User: An aspartate on a helix of the target, 1-acyl-sn-glycerol-3-phosphate acyltransferase from Nitrospirota, meets both a tyrosine and an arginine of my nanobody.

Target: MQVMFRFLNRVNHLVCRVIFRLVSPPSPPLPEAGPVILVSNHVSFSDPLVLLATAGRPIRFLIAREIYERPRLRWVFRACNCIPLSRGTSDVGAVRAALSALRSGDVVGIFPEGGILKHREESGHLGVGYLALKTGAPIVPASISWDKPRPLTLLGTLLKPGKAVVRYGTPIVVEPDPRPGSEEILAMTRSVMDRIKDLERCSA

Starting nanobody: QVQLQESGGGLVQPGGSLRLSCAASGTIDSIGFLGWYRQAPGKERELVASILRRGTTLYAESVEGRFTISRDNVKNTLYLQMNSLKPEDTAMYYCRDLITDSWGQGTQVTVSS

Predicted starting complex, target first:
Amino acid sequence: MQVMFRFLNRVNHLVCRVIFRLVSPPSPPLPEAGPVILVSNHVSFSDPLVLLATAGRPIRFLIAREIYERPRLRWVFRACNCIPLSRGTSDVGAVRAALSALRSGDVVGIFPEGGILKHREESGHLGVGYLALKTGAPIVPASISWDKPRPLTLLGTLLKPGKAVVRYGTPIVVEPDPRPGSEEILAMTRSVMDRIKDLERCSA
Amino acid sequence: QVQLQESGGGLVQPGGSLRLSCAASGTIDSIGFLGWYRQAPGKERELVASILRRGTTLYAESVEGRFTISRDNVKNTLYLQMNSLKPEDTAMYYCRDLITDSWGQGTQVTVSS
Repeated sequence: MQVMFRFLNRVNHLVCRVIFRLVSPPSPPLPEAGPVILVSNHVSFSDPLVLLATAGRPIRFLIAREIYERPRLRWVFRACNCIPLSRGTSDVGAVRAALSALRSGDVVGIFPEGGILKHREESGHLGVGYLALKTGAPIVPASISWDKPRPLTLLGTLLKPGKAVVRYGTPIVVEPDPRPGSEEILAMTRSVMDRIKDLERCSA
Repeated sequence: QVQLQESGGGLVQPGGSLRLSCAASGTIDSIGFLGWYRQAPGKERELVASILRRGTTLYAESVEGRFTISRDNVKNTLYLQMNSLKPEDTAMYYCRDLITDSWGQGTQVTVSS
């Protein structure tokens, strides 16, 4: 599994350099060790590949279960240790997996504007606010932009050449709260989302 | 119902400093979830800094290291210390309650040579 991840990551790095002509900041964007909540805007199905190619650490993305279970791609998602997330109900397993990943010092990647997380970010247990307050893990915001609109299909967006720019923000130091209230989760979530919007404006 | 009143704006030369204040009245918890935002002419409001009840602070990239957010829970007052001011910092500065999504009327900061 670890050998397969290193192979996939090297292939992805080459693809992003050649196909996406990737541009990223010159310094390491994440703390070298310890837990990180990586939070990004989401404009394309290629966005996780671009983040993996620039972050300098493995990223465990929260991903929709129906995508995770695709037969042709399931081995890739398992090799990357992605966290499958079911829509529509409380997903205690996904919450536990995300918390466990952060306690183990992993990077957890979140696209808060993605479909299944959108209405949960304000006060939900899988939002960036809850995970950050519960664990004390620093939040690193990121912004992804592309030179032109991306295809709406998964395969199309993976194969179409373009130019990606990734910008990482300064890590947000979090004061942990083992029992965060809904008001604290809401305020953290709103503040982080506004920080991502600020970062998007710098990318323009 | 939260009421927010900003003060401390003015005209300052580049490199100068200002300290903004936001007096909050209303619910007991309002001071714990306040933030500073700004709006330059022709632009959308943008985050400047926020502070949460347990002391977590967030800053916009453009002000990191120059601005400091703080609060006084006894006076129910939020502060923004602005140092090394640049002409790009010229804007109307607003205090926002992150829970009720309430805004103050704003205080003008103008940085010009």

What surrounds that aspartate?

Model: It is target D194, which hydrogen-bonds to binder Y37 and forms a salt bridge with binder R96. Its highly charged helix has an uncharged patch at A187, M188 and S191, beside a loop running from G169 to D177. Numbering is sequential along each chain, with no antibody scheme, so numbers above 113 always belong to the target. The structures are computed, and every effect on binding is a prediction rather than a measurement.

User: What does the first step, R53E/T57S, do?

Model: In CDR2, R53 forms a salt bridge with target E183, while T57 grazes I172 and V173. Predicted affinity is far lower, so the start remains the running best. No reliable pose emerges. Glutamate may be repelled by this acidic region, but the two swaps cannot be separated.

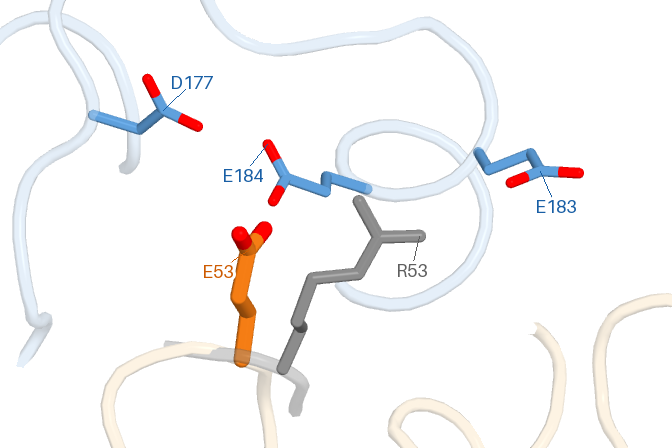
R53E is laid onto the earlier pose near target D177, E183 and E184, with the old side chain gray, the new one orange and target residues blue. Here and below, any dashes link polar atoms that lie close in one sampled model; the text counts only contacts that most of the models share.

User: And G32R/T57L?

Model: G32 in CDR1 has no stable contact, and T57 only brushes the target loop. The modelled interface improves, making this the running best. R32 finds no steady partner, L57 still just brushes I172 and V173, and binder R53 loses its salt bridge to E183. These contacts do not explain the gain, and neither swap can be credited alone.

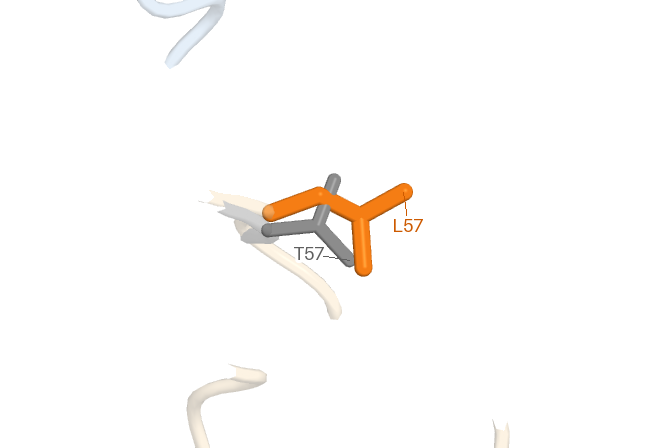
T57L is shown with no target residue near enough to draw.

User: What about I99L in CDR3?

Model: I99 rests against target E183. Predicted affinity is about the same, and isoleucine stays. Leucine keeps that contact and adds a hydrogen bond from its backbone to R190, so the two similar side chains appear interchangeable.

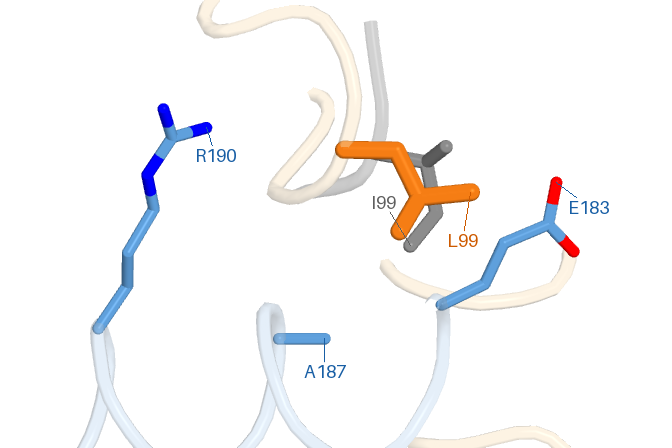
I99L appears with target E183, A187 and R190.

User: How does L58I fare?

Model: L58 in CDR2 lies against target I172, S191 and V192, between loop and helix. Predicted affinity is higher, and the swap joins the running best. Isoleucine keeps I172 and S191 but trades V192 for R195. Branching closer to the backbone may fit this space better.

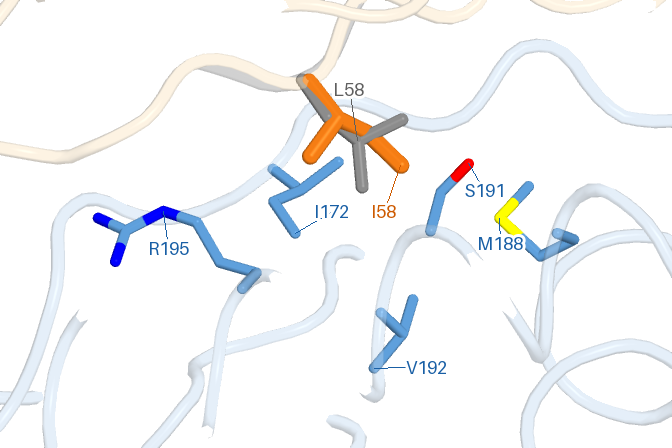
L58I is drawn among target I172, M188, S191, V192 and R195.

User: What happens with D29N?

Model: D29 in CDR1, near target E183 at the start, has no consistent contact in the running best. The modelled interface is essentially unchanged, and the swap is dropped. Asparagine also lacks a partner, which suggests this charge matters little.

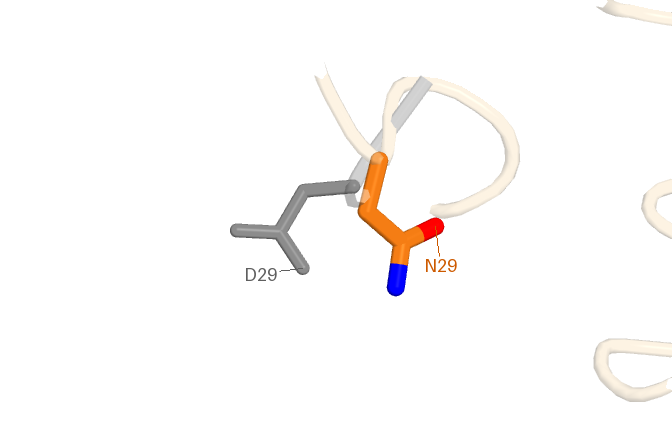
D29N is shown without target residues, as none lies close enough.

User: And I99L again, now alongside I58?

Model: Here I99 touches target E183, and its backbone already bonds to R190. Predicted affinity again holds level, so I99 remains. Leucine reproduces both contacts and apparently offers nothing extra.

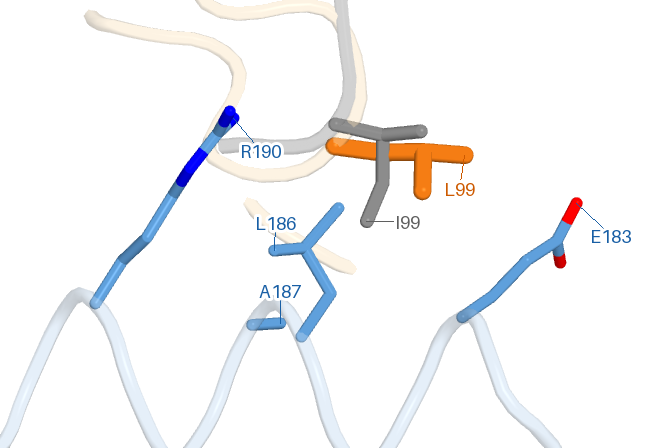
I99L sits beside target E183, L186, A187 and R190.

User: What does L52Y do?

Model: L52 in CDR2 covers target A187 and M188. There is little change in predicted affinity, and leucine is retained. Tyrosine reaches L133, E184 and M188 and hydrogen-bonds to D177. Binder R32 gains a salt bridge to E184, F33 moves from E183 and E184 to M188 and S191, and E61 loses its bond to the T170 backbone. Gains and losses may cancel.

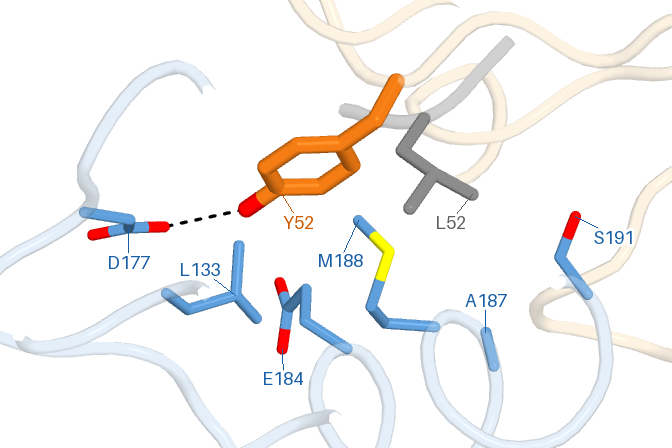
L52Y is shown with target L133, D177, E184, A187, M188 and S191.

User: How about R54H?

Model: R54 in CDR2 leans on target D177. The modelled interface neither improves nor deteriorates, leaving the running best as it is. Histidine keeps that contact and hydrogen-bonds to D177 and E184, perhaps just compensating for the positive charge given up near these acids.

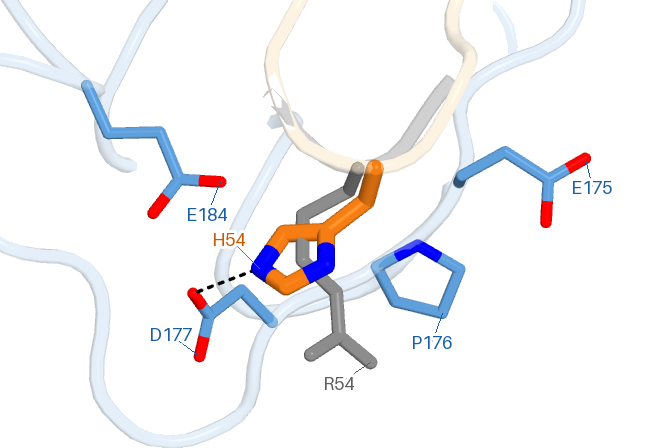
R54H appears beside target E175, P176, D177 and E184.

User: And I58Y?

Model: I58 nestles against target I172, S191 and R195. The modelled interface deteriorates sharply, so isoleucine stays. The variant cannot be placed with confidence, plausibly because the ring is too large for the space between loop and helix.

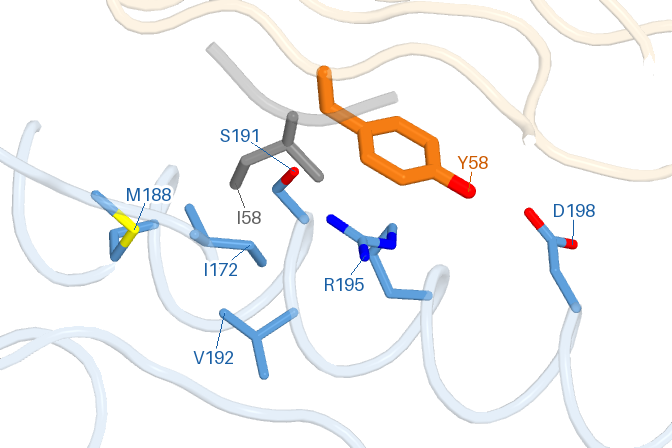
I58Y is drawn with target I172, M188, S191, V192, R195 and D198.

User: What comes of L98D?

Model: L98 in CDR3 contacts target A187, and its backbone bonds to R190. With aspartate, predicted affinity is much lower, and the swap is discarded. There is no dependable pose. Although R190 is nearby, burying a charge against the nonpolar A187 is probably costly.

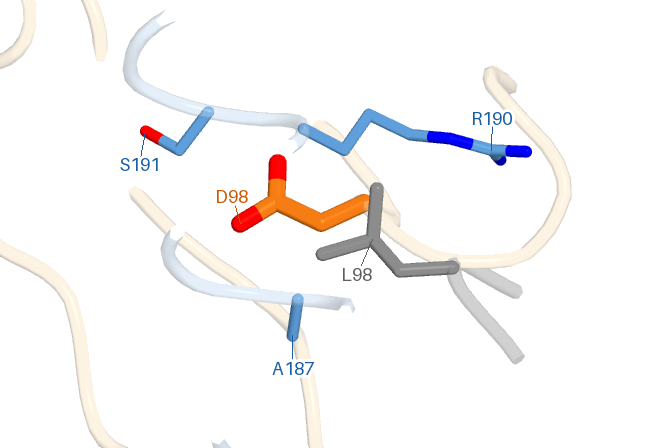
L98D is shown near target A187, R190 and S191.

User: What if a step combines L52F/T56Y?

Model: L52 touches target A187 and M188. T56, also in CDR2, touches M188 and hydrogen-bonds to the E175 backbone. The pair makes the modelled interface deteriorate greatly, and neither is kept. F52 adds S191, while Y56 retains threonine's contacts and also packs against L133, V174 and E175. Binder E61 loses its T170 bond. The contacts do not readily explain so large a drop.

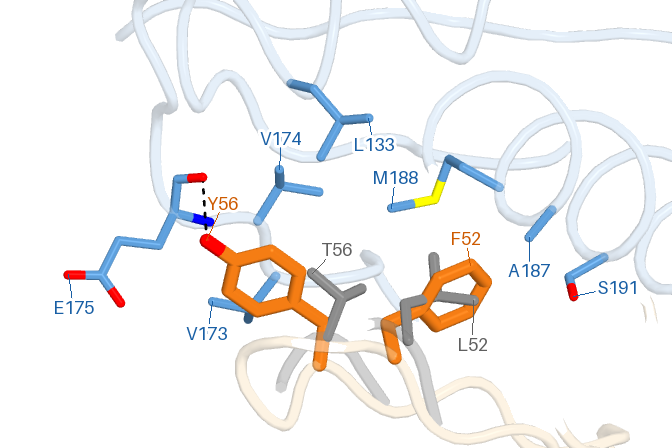
T56Y and L52F appear with target L133, V173, V174, E175, A187, M188 and S191.

User: And R54Q/T56L?

Model: R54 meets target D177, while T56 holds M188 and the E175 backbone. Predicted affinity comes out far lower, and the running best stands. Q54 has no lasting contact, and L56 lies on I172 and V174 without the hydrogen bond. Among other shifts, binder F33 leaves E183 and L47 leaves R195. A looser hold on the loop may be responsible, through either swap or both.

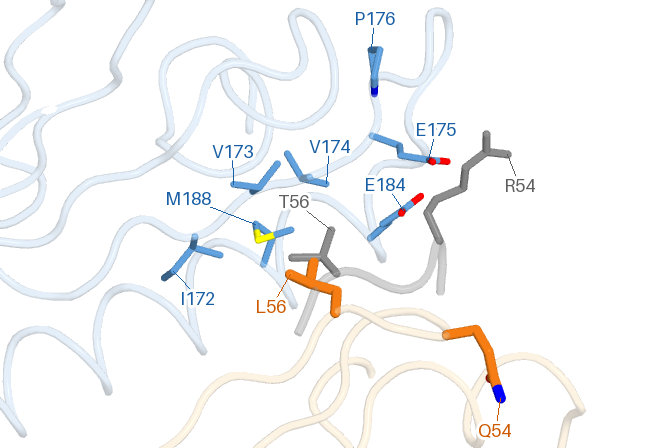
T56L and R54Q are shown with target I172, V173, V174, E175, P176, E184 and M188.

User: What about T56I alone?

Model: T56 bridges target M188 and the E175 backbone. The modelled interface deteriorates, so threonine remains. Isoleucine touches V174 and M188, but the E175 bond disappears, as does binder E61's bond to T170. Since both side chains branch alike, the missing hydroxyl is a likely cause.

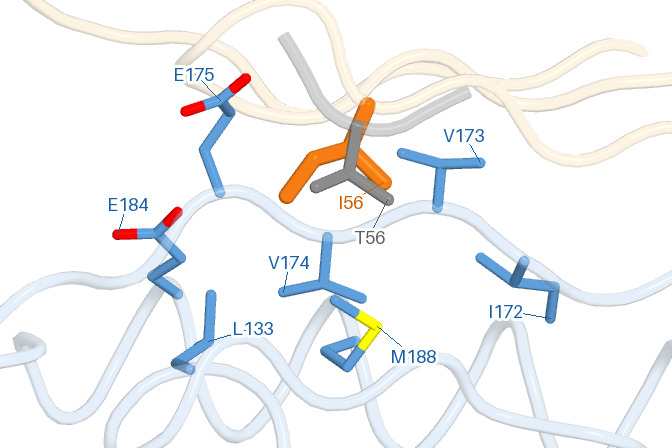
T56I is drawn among target L133, I172, V173, V174, E175, E184 and M188.

User: And T56R?

Model: This replaces the same threonine between target E175 and M188. Predicted affinity is far lower, and T56 stays. No trustworthy pose is found. Despite the surrounding acids, the position seems to need a small polar residue more than a positive charge.

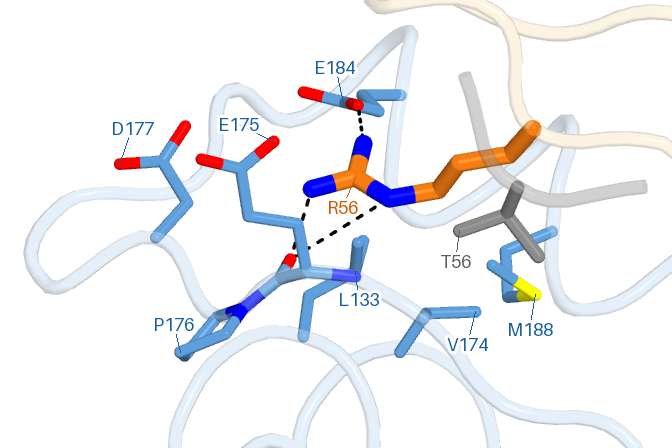
T56R appears with target L133, V174, E175, P176, D177, E184 and M188.

User: How does I31K/I99T turn out?

Model: I31 in CDR1 has no regular partner, while I99 touches target E183 and bonds through its backbone to R190. The modelled interface deteriorates severely, and both swaps are left behind. K31 makes no steady contact, and T99 keeps E183 but loses the R190 bond. Binder T56 and D101 gain contacts, while F33 and E61 each lose one. CDR3 may sit less well, or lysine may disturb CDR1.

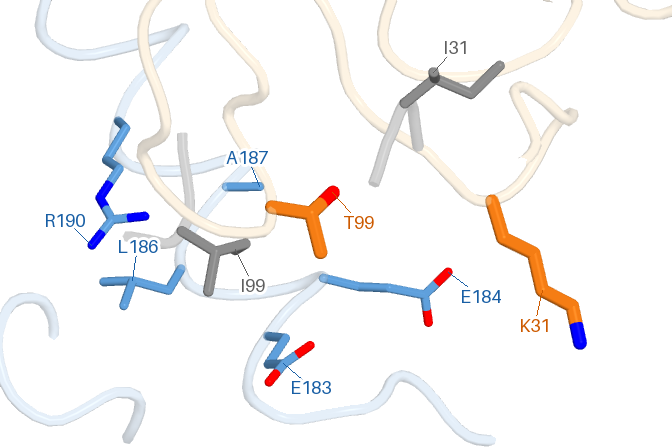
I99T and I31K are shown with target E183, E184, L186, A187 and R190.

User: What about L52Y/I99N?

Model: L52 lies over target A187 and M188, and I99 engages E183 and R190. Predicted affinity is lower, so neither swap carries forward. Both new residues merely skim the target, and binder T56 loses its E175 bond amid other rearrangements. Because L52Y alone is neutral, I99N or its combination with tyrosine is the likelier cause.

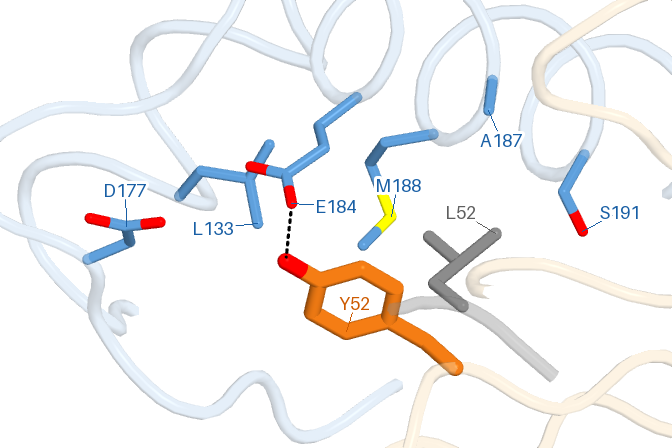
L52Y is drawn beside target L133, D177, E184, A187, M188 and S191.

User: And Y59W?

Model: The backbone of Y59 in CDR2 hydrogen-bonds to target R195. This step gives much lower predicted affinity, and tyrosine stays. The pose shifts, with W59 lying on V173 and E175 and pairing backbones with V173. Binder E44 gains a salt bridge to R195, but Y37 loses its hydrogen bond to D194 and L47 its packing there. The new loop contacts seem to come at the expense of that anchor.

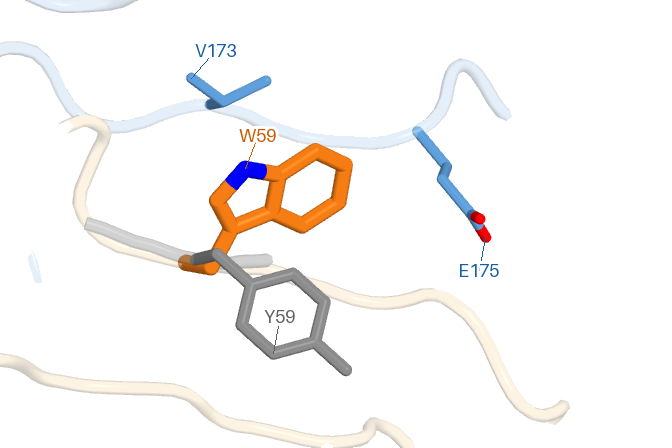
Y59W is shown near target V173 and E175, with the old binder laid onto the new pose.

User: Which design is best overall?

Model: The one carrying G32R/T57L/L58I, whose predicted affinity is far higher than the start's. Its interface is modelled with confidence, and in that model R32 forms a salt bridge with target E183.

Final nanobody: QVQLQESGGGLVQPGGSLRLSCAASGTIDSIRFLGWYRQAPGKERELVASILRRGTLIYAESVEGRFTISRDNVKNTLYLQMNSLKPEDTAMYYCRDLITDSWGQGTQVTVSS

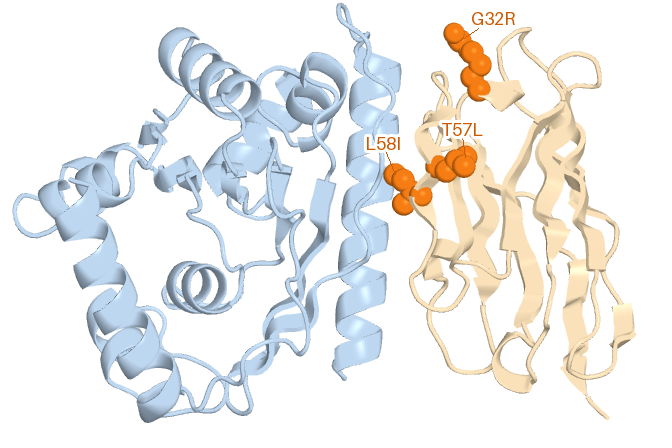
The whole final complex shows the target in pale blue, the binder in pale orange and the changed side chains as orange spheres.

User: What does this target want from a binder?

Model: The predictions favor moderately sized nonpolar side chains along the helix: isoleucine at binder position 58, leucine at 98, and either at 99. Position 52 accepts leucine or tyrosine. At 56, against the target loop, they favor threonine, which is small and able to hydrogen-bond, while 54 takes arginine or histidine.

Polar contacts complete the modelled interface, although no swap tests them directly: binder Y37 and R96 with D194, S50 with S191, E61 with R195, and E44 with R201.

The predictions argue against tyrosine at 58, tryptophan at 59, larger residues at 56 and an acid at 98. Paired swaps also cast doubt on an acid at 53 and small polar residues at 99. On this surface, a close fit appears to count for more than added contacts.